Substitutions in a minibinder designed against universal stress protein F

The target was universal stress protein F from Thalassobacter.

Target sequence: MFKTVLIAVDVSEEAETQRILSAAKALTADWDCALHVINVVPSVGMAVVGSFLSDDFEARSKEAAHVQLMEAIADANLNARTHVLTGKVYDMILTEAEALGADLILVGSHQPELQDFLLGANAARIVRHAKASVLVLRD

Starting minibinder: GSIVREGDEIYIDLSGMTSPEEALRIVKEGFREDVSELEVVLRESVAMKLAKRIFELAAESGKKLNLIVDSYERLRRHQ

Modelled complex:
Amino acid sequence: MFKTVLIAVDVSEEAETQRILSAAKALTADWDCALHVINVVPSVGMAVVGSFLSDDFEARSKEAAHVQLMEAIADANLNARTHVLTGKVYDMILTEAEALGADLILVGSHQPELQDFLLGANAARIVRHAKASVLVLRD
Amino acid sequence: GSIVREGDEIYIDLSGMTSPEEALRIVKEGFREDVSELEVVLRESVAMKLAKRIFELAAESGKKLNLIVDSYERLRRHQ
Repeated sequence: MFKTVLIAVDVSEEAETQRILSAAKALTADWDCALHVINVVPSVGMAVVGSFLSDDFEARSKEAAHVQLMEAIADANLNARTHVLTGKVYDMILTEAEALGADLILVGSHQPELQDFLLGANAARIVRHAKASVLVLRD
Repeated sequence: GSIVREGDEIYIDLSGMTSPEEALRIVKEGFREDVSELEVVLRESVAMKLAKRIFELAAESGKKLNLIVDSYERLRRHQ
């Protein structure tokens, strides 16, 4: 059975985050597994600005995201370890899943504007490249 | 729809799905085997309960599963 589950959320999307965490809780309720929740802070700035921006900005962004993530997990009454990384969203999720030995990844896919049958780019890449099983929750 | 992509990898897309019978047909096609035990779960009409059982079956079968579902909230918005 699954032993390590990685749940990816965008903490800036409060309602979606709570629906994803609630789904994770229902999915794993009687599984004896370790839960991990990840939020990826996208890298900020243009190439030139990014070169000159101090690590203070990214560190503050990670700290703010970590506070939001801890609040979201508490609100969902979920027992999980937290991870906040900076980088490309799908890449950091895939990398962390490998590092943790996750055998299941739960991700959201939010694409409201154009077509209902399309996955978001991050979800599509995770499905394509993950070694773990993947649940995509379209919200 | 559902697709078996590679030997031990299953891809099942239940997005937009509102019919339990069609969902079961798609899941059966993806596993290429009898999954009639899911009929009871479908009657209870709890989306995450269905997803949970499909993942458990994949794990018991030694198969990797990619499953796409709509949240209840998304289904409501498009009704």

All structures and effects described here were predicted by computation, and none was measured in an experiment.

The first mutant combined Glu56→Asp and Leu65→Thr. Glu56, in the binder's second helix, lay against target Met1 and hydrogen-bonded to Trp31, while Leu65, in its fourth strand, made backbone hydrogen bonds to target Ser133 and Val134. Predicted binding was essentially unchanged, and the starting design was kept. The shorter Asp56 retained the hydrogen bond but not the packing, and Thr65 preserved the backbone bonds.

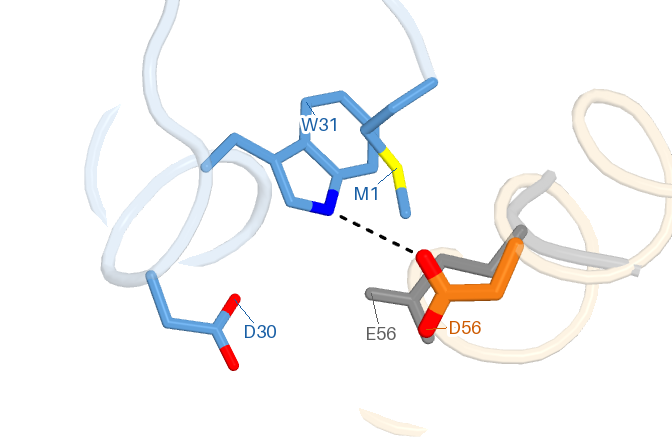
Glu56→Asp beside target Met1, Asp30 and Trp31, with the old side chain gray, the new one orange and the target blue. In every panel, a dashed line is a polar contact in that particular model; the text goes by what most predictions agree on, which may be fewer bonds.

Ala59→Leu, Leu65→Asn and Glu73→Ala were tested together. Ala59, in the second helix, rested on target Met1 and Phe2, and Glu73, in the third, on target Arg19. Computed binding went down sharply, with no reliable placement of the binder. Leucine may have been too large at position 59, or asparagine may have unsettled the strand.

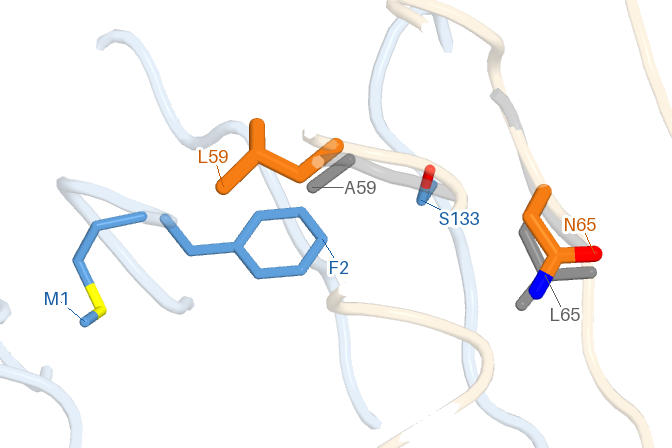
Ala59→Leu and Leu65→Asn near target Met1, Phe2 and Ser133.

Another mutant carried Leu65→Lys, Leu67→Ala and Glu73→Thr. Binder Leu67 paired through its backbone with target Val134 and Val136, and its side chain covered Leu135. The mutant scored far below the starting design, and its binding mode was uncertain. Removing hydrophobic bulk from the middle of the paired strand was one plausible cause.

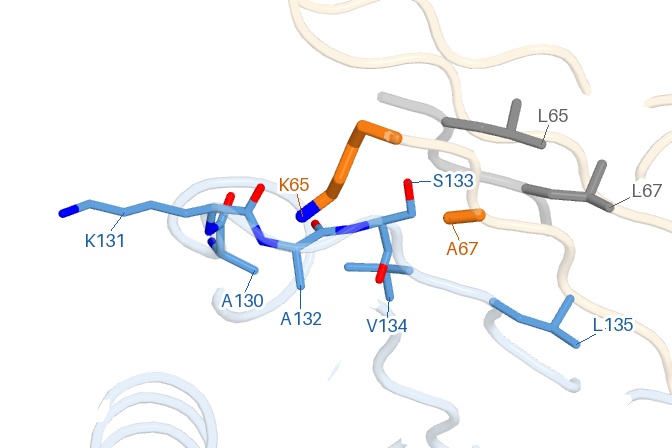
Leu65→Lys and Leu67→Ala, overlaid on the earlier pose, with target residues Ala130 to Leu135.

Phe55→Tyr was paired with Leu67→Trp. Phe55 projected from the second helix into a largely nonpolar patch formed by target Phe2, Leu104, Ser133, Val134 and Leu135. The modelled interaction became much weaker. Tyr55 hydrogen-bonded to the backbone of target Asp103 but kept only Phe2 from the original patch, whereas Trp67 retained the leucine's contacts. The hydroxyl, or crowding by tryptophan, may have displaced the ring.

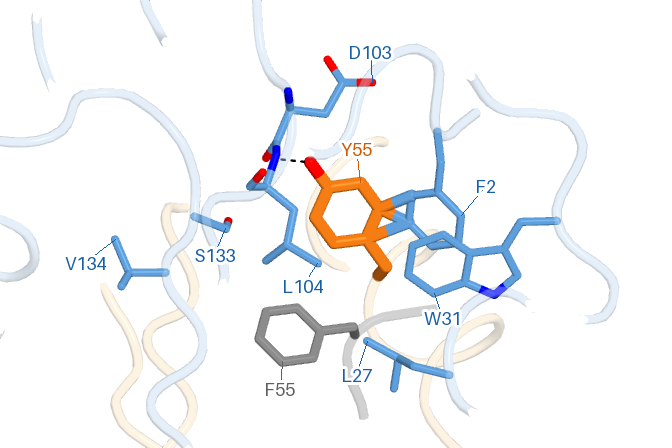
Phe55→Tyr among target residues including Phe2, Asp103 and Leu104.

Phe55→Ser and Leu67→Ile altered the same positions, joined by Glu60→Tyr at a helix residue that only grazed target Met1. Predicted binding was reduced. Ser55 reached only Phe2, Ile67 kept the leucine's contacts and Tyr60 stayed peripheral, while binder Asp70 lost its salt bridge to target Arg138. Serine probably left much of the nonpolar patch uncovered.

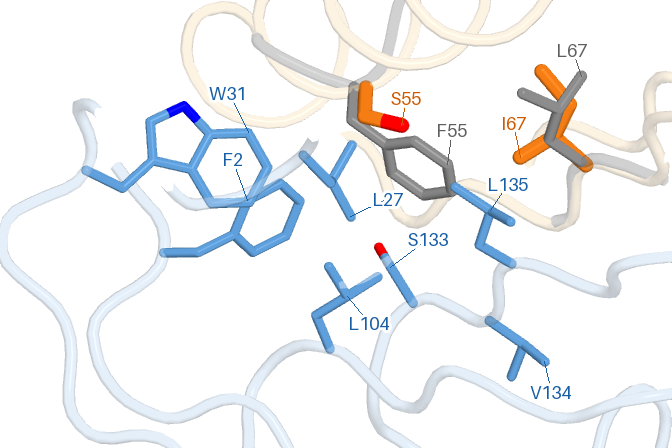
Phe55→Ser and Leu67→Ile with target Phe2, Leu104, Val134 and Leu135.

Arg5→Glu, Leu65→Asn and Ser71→Thr were combined next. Arg5, in the first strand, had no stable target contact. Ser71, at the start of the third helix, touched target Leu137 and hydrogen-bonded to the Arg138 backbone and to Asp139. This mutant was expected to be a much weaker binder. Asn65 and Thr71 kept their hydrogen bonds, although Thr71 no longer packed against Asp139 and binder Lys64 lost its bond to target Ala130. These modest shifts did not readily explain so large a drop.

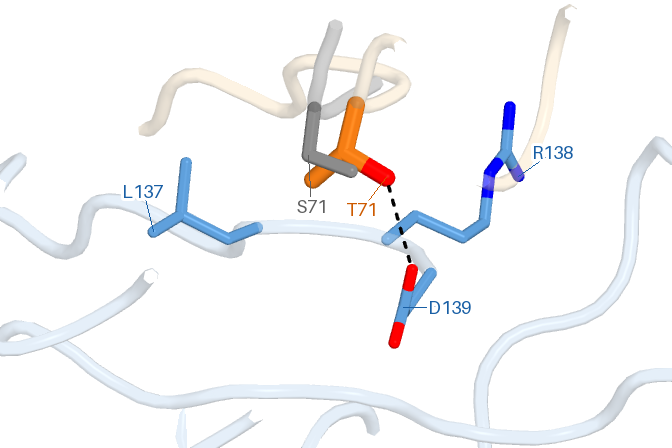
Ser71→Thr beside target Leu137, Arg138 and Asp139.

Leu67→Asn and Ser71→Asn changed the binder residues lying over target Leu135 and Leu137. Computed binding fell steeply, and no convincing complex was obtained. A polar amide is a poor match for a leucine surface and is also less favorable in a strand, so either substitution could have disturbed the pairing.

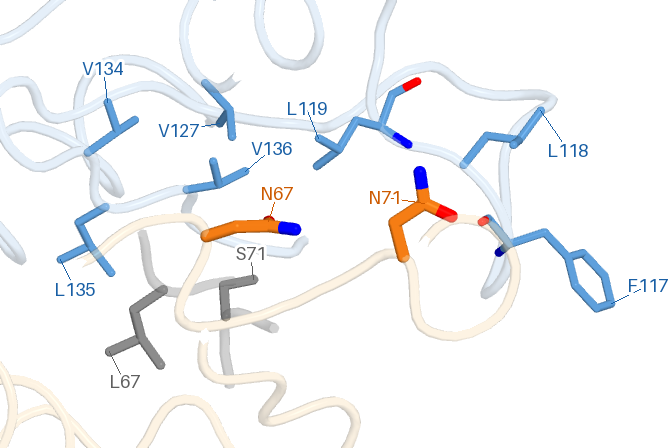
Leu67→Asn and Ser71→Asn with target residues including Val134, Leu135 and Val136.

Met48→Arg was tested with Lys64→Gly. Met48, in the second helix, contacted Ala23 and Leu27 on a target helix. Lys64, in the fourth strand, ran along target Lys131 and Ala132 and hydrogen-bonded to the Ala130 backbone. The mutant scored far below the starting design and could not be positioned reliably. Arginine would bring charge to a nonpolar surface, and glycine would remove the side chain that held the target loop.

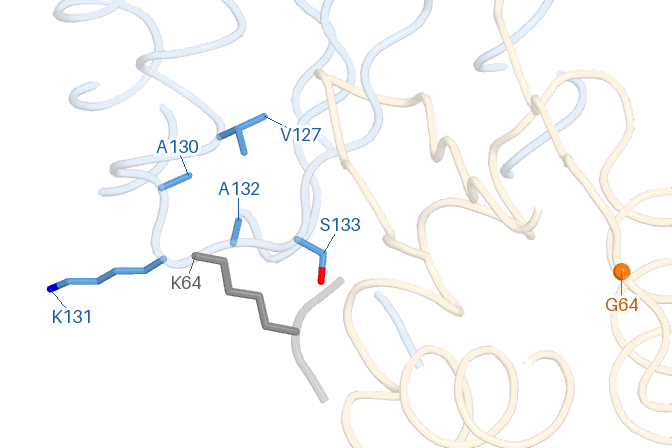
Lys64→Gly, overlaid on the earlier pose, near target Ala130, Lys131 and Ala132.

Leu65→Asn was then paired with Val69→Leu. Binder Val69 made backbone bonds to target Val136 and Arg138 and touched Leu137. Predicted binding was greatly reduced. Both new residues preserved the old contacts, leaving the result unexplained at those sites. Asn65 had now appeared in several much weaker mutants, suggesting a cost to the binder's own strand, though it was never tested alone.

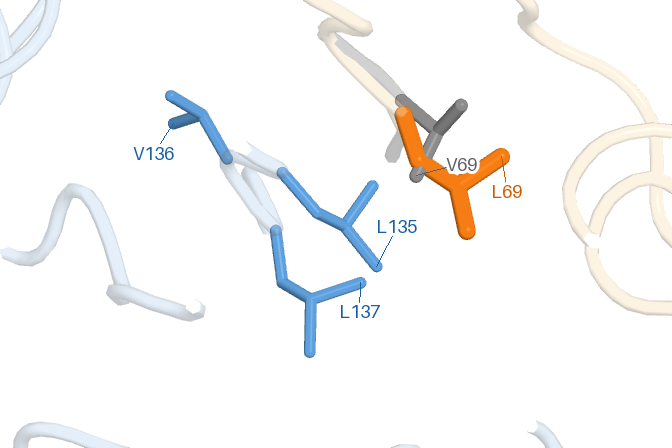
Val69→Leu against target Leu135, Val136 and Leu137.

Lys64→Trp, Ile68→Leu and Ser71→Tyr spanned the paired strand and its exit, including the residue, Ile68, that packed against target Leu119, Val136 and Arg138. The modelled interaction was much weaker, with no dependable pose. Large rings at both ends of the strand may have obstructed its approach to the target.

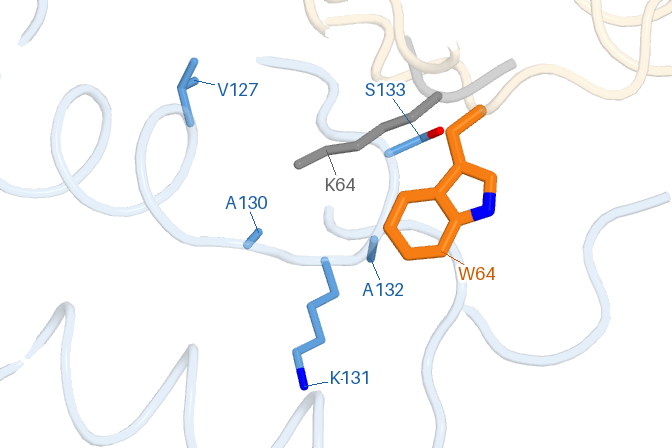
Lys64→Trp, overlaid on the earlier pose, near target Val127, Ala130 and Lys131.

Glu9→Tyr, Phe55→Met and Arg77→Asp formed another mutant. Glu9, in the second strand, brushed target Val127. Arg77, near the binder's end, bonded to the backbone of target Asp139 but lay close to the like-charged Arg19. Computed binding stayed about level, so the starting design remained the best so far. Tyr9 and Asp77 made no stable contacts, while Met55 packed against target Phe2, Trp31 and Leu104. Flexible, nonpolar methionine apparently could stand in for the ring, perhaps helped by new packing of binder Tyr72 on target Arg19 and Leu137.

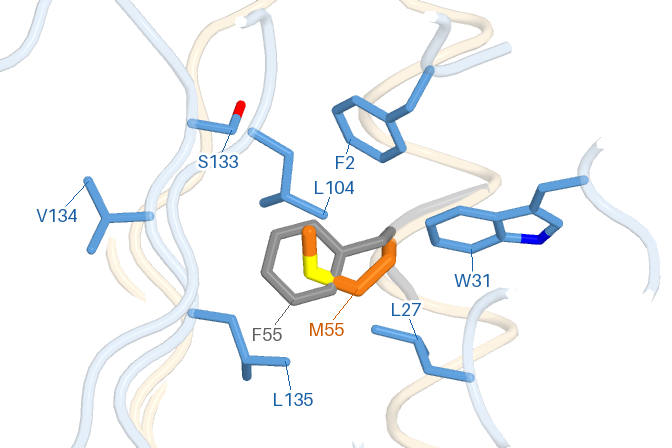
Phe55→Met among target residues including Phe2, Trp31 and Leu104.

Met48→Leu, Leu65→Tyr and Asn66→Leu were introduced together, the last at a strand residue that touched target Val127. A far weaker binder was predicted, and its placement was unresolved. Leucine kept position 48 nonpolar, so its branched shape or the adjacent strand substitutions may have been responsible.

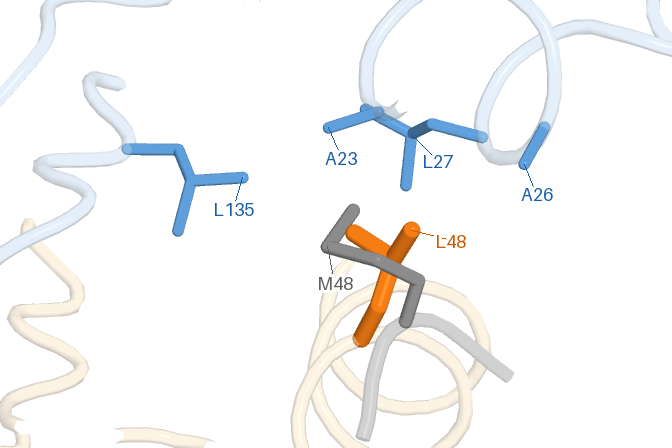
Met48→Leu facing target Ala23, Ala26, Leu27 and Leu135.

Phe55→Ile and Leu65→Tyr changed binder residues that both contacted target Ser133 and Val134. Computed binding went down substantially. Ile55 touched target Phe2, Leu27, Trp31 and Leu135 but no longer Leu104, Ser133 or Val134, and Tyr65 added packing on Phe2 and Ser133. The tyrosine may have intruded on the space served by position 55, so the added contacts need not have meant a better fit.

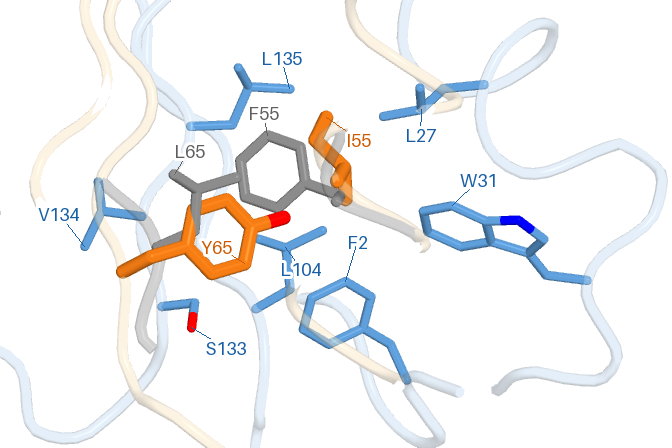
Phe55→Ile and Leu65→Tyr near target Phe2, Leu27, Trp31 and Ser133.

Met48→Tyr and Leu67→Lys replaced the binder side chains that covered target Ala23, Leu27 and Leu135. The mutant scored far below the starting design and yielded no trustworthy complex. Burying a lysine charge against Leu135 would probably be costly, and tyrosine may have been too bulky for the helix contact.

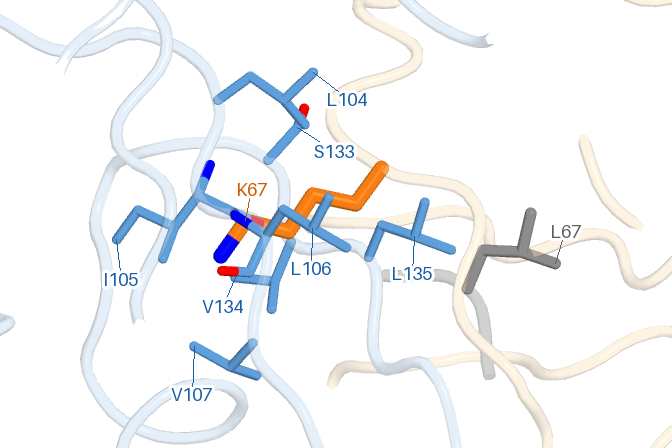
Leu67→Lys, overlaid on the earlier pose, near target Leu104, Val134 and Leu135.

Ala47→Pro, in the loop before the second helix, was combined with Ala58→Ser within that helix. Neither alanine had a stable target contact. Predicted binding was improved, and this mutant became the best design so far. Ser58 only skimmed target Phe2 and Ser133, but binder Met48 gained target Ala26 and Phe55 gained Trp31. Proline may have steadied the start of the helix. Binder Tyr11 and Ser15 lost their contacts with target Val127 and Arg138, suggesting that these were dispensable.

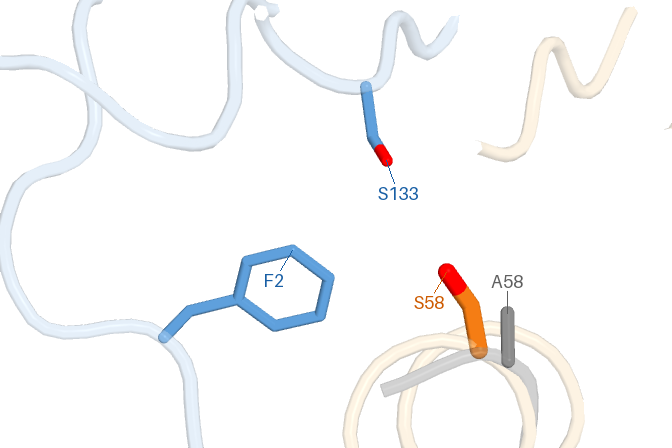
Ala58→Ser beside target Phe2 and Ser133.

Gly1→His, Lys49→Ser and Ala59→Val were added to that design. Of the old residues, only Ala59 held a steady contact, with target Met1 and Phe2. The modelled interaction grew stronger, and all three substitutions were carried forward. Val59 kept the same partners, while binder Lys52 shifted from target Leu27 toward Asp30. Valine may have filled the space better than alanine without the longer reach of leucine, although its effect was not isolated.

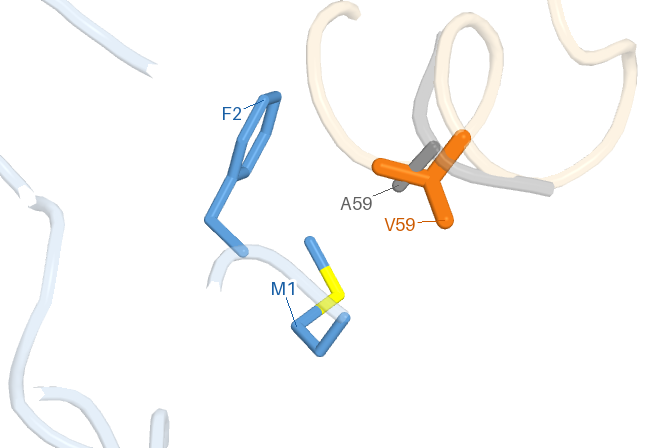
Ala59→Val against target Met1 and Phe2.

Lys52→Glu and Ser58→Thr were then made in the second helix. Lys52 packed against target Asp30 and Trp31 and formed a salt bridge with Asp30, whereas Ser58 only grazed target Ser133. The mutant scored below the best design so far and was discarded. Glu52 made only glancing contacts, Thr58 remained marginal, and binder Glu56 lost its hydrogen bond to target Trp31. Reversing the charge opposite Asp30 was the likeliest cause.

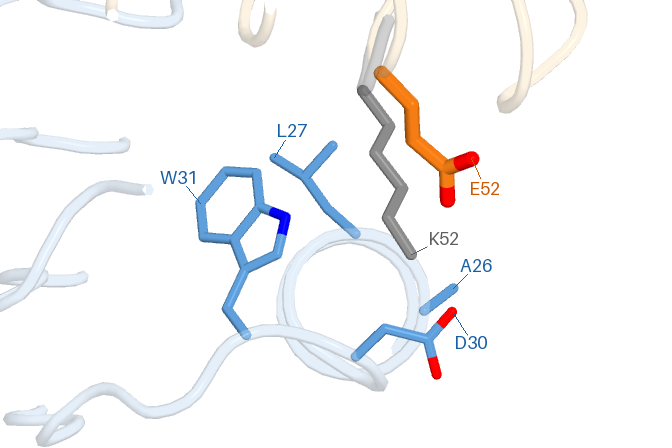
Lys52→Glu near target Ala26, Leu27, Asp30 and Trp31.

Phe55→Ala and Leu67→Glu targeted the binder side chains that shared target Leu135, with Phe55 also reaching Phe2, Trp31 and Leu104. Computed binding dropped sharply, and the binder had no well-defined position. Together the substitutions probably emptied the hydrophobic center of the interface and placed a charge beside it.

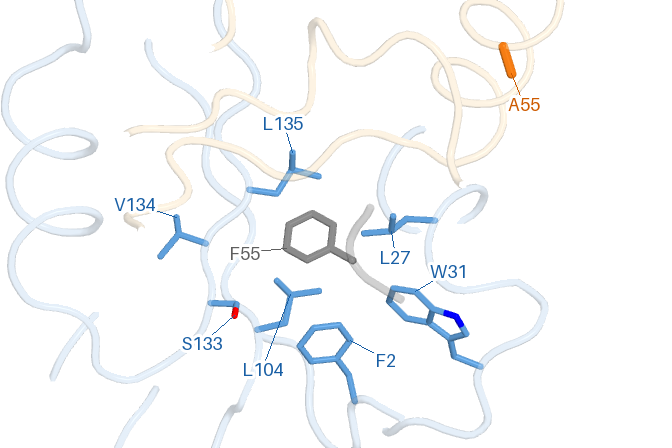
Phe55→Ala, overlaid on the earlier pose, among target Phe2, Trp31, Leu104 and Leu135.

Glu9→Ile, Tyr72→Lys and His78→Asn were tested together. Tyr72, in the third helix, lay against target Asp139, and the other two had no stable contact. The mutant was expected to be a stronger binder and became the best design so far. Lys72 only brushed target Arg19, and Ile9 and Asn78 stayed off the interface. Elsewhere, binder Val41 gained target Leu118 and Ile68 regained Arg138, although Val69 lost Leu137 and Arg43 approached the like-charged Arg138. The substituted residues' own contacts did not explain the gain.

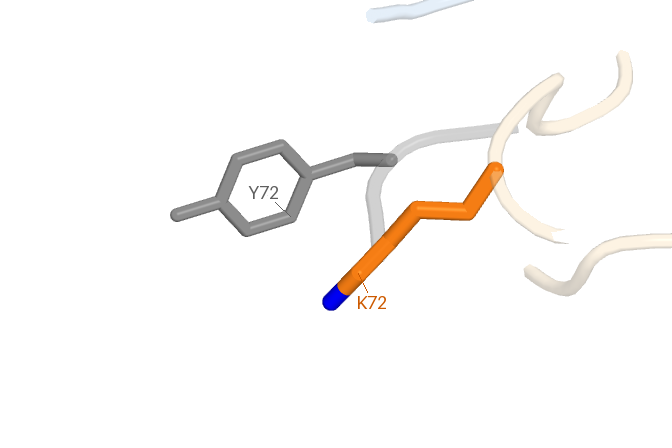
Tyr72→Lys, with the earlier binder overlaid on the new pose and no target residue near enough to be drawn.

This mutant was the best overall, with a confidently modelled interface and predicted binding far above that of the starting design. It carried Gly1→His, Glu9→Ile, Ala47→Pro, Lys49→Ser, Ala58→Ser, Ala59→Val, Tyr72→Lys and His78→Asn.

Final minibinder: HSIVREGDIIYIDLSGMTSPEEALRIVKEGFREDVSELEVVLRESVPMSLAKRIFELSVESGKKLNLIVDSKERLRRNQ

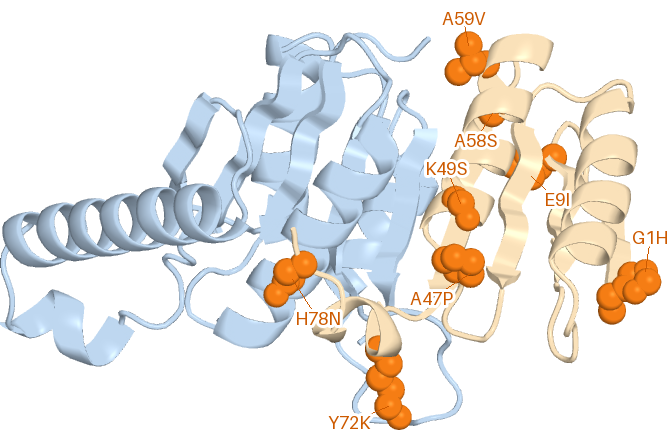
The final complex, with the target pale blue, the binder pale orange and side chains that differ from the start as orange spheres.

The predictions favored a binder that paired its backbone, from Leu65 to Ser71, with target Ser133 to Arg138. Along this stretch they favored leucine or threonine at 65, leucine at 67 over target Leu135, isoleucine at 68 against Leu119 and Val136, valine at 69 and a small serine at 71. Binder Lys64 held the target's Ala130 loop, and Asp70 formed a salt bridge with target Arg138. On the adjoining helix, the preferred residues were methionine at 48 for target Ala23 and Ala26, lysine at 52 opposite Asp30, an acid at 56 to bond with Trp31, and a compact nonpolar residue at 59 for Met1 and Phe2. Position 55 called for phenylalanine, or possibly methionine, against target Phe2, Trp31 and Leu104.

Because substitutions were always tested in groups, individual assignments remain inferences. The predictions disfavored small or polar residues at 55, charge at 67, an acid at 52, asparagine at 65 and large rings along the paired strand. The predicted gains came from leaving the central contacts intact and changing residues at their margins or away from the interface.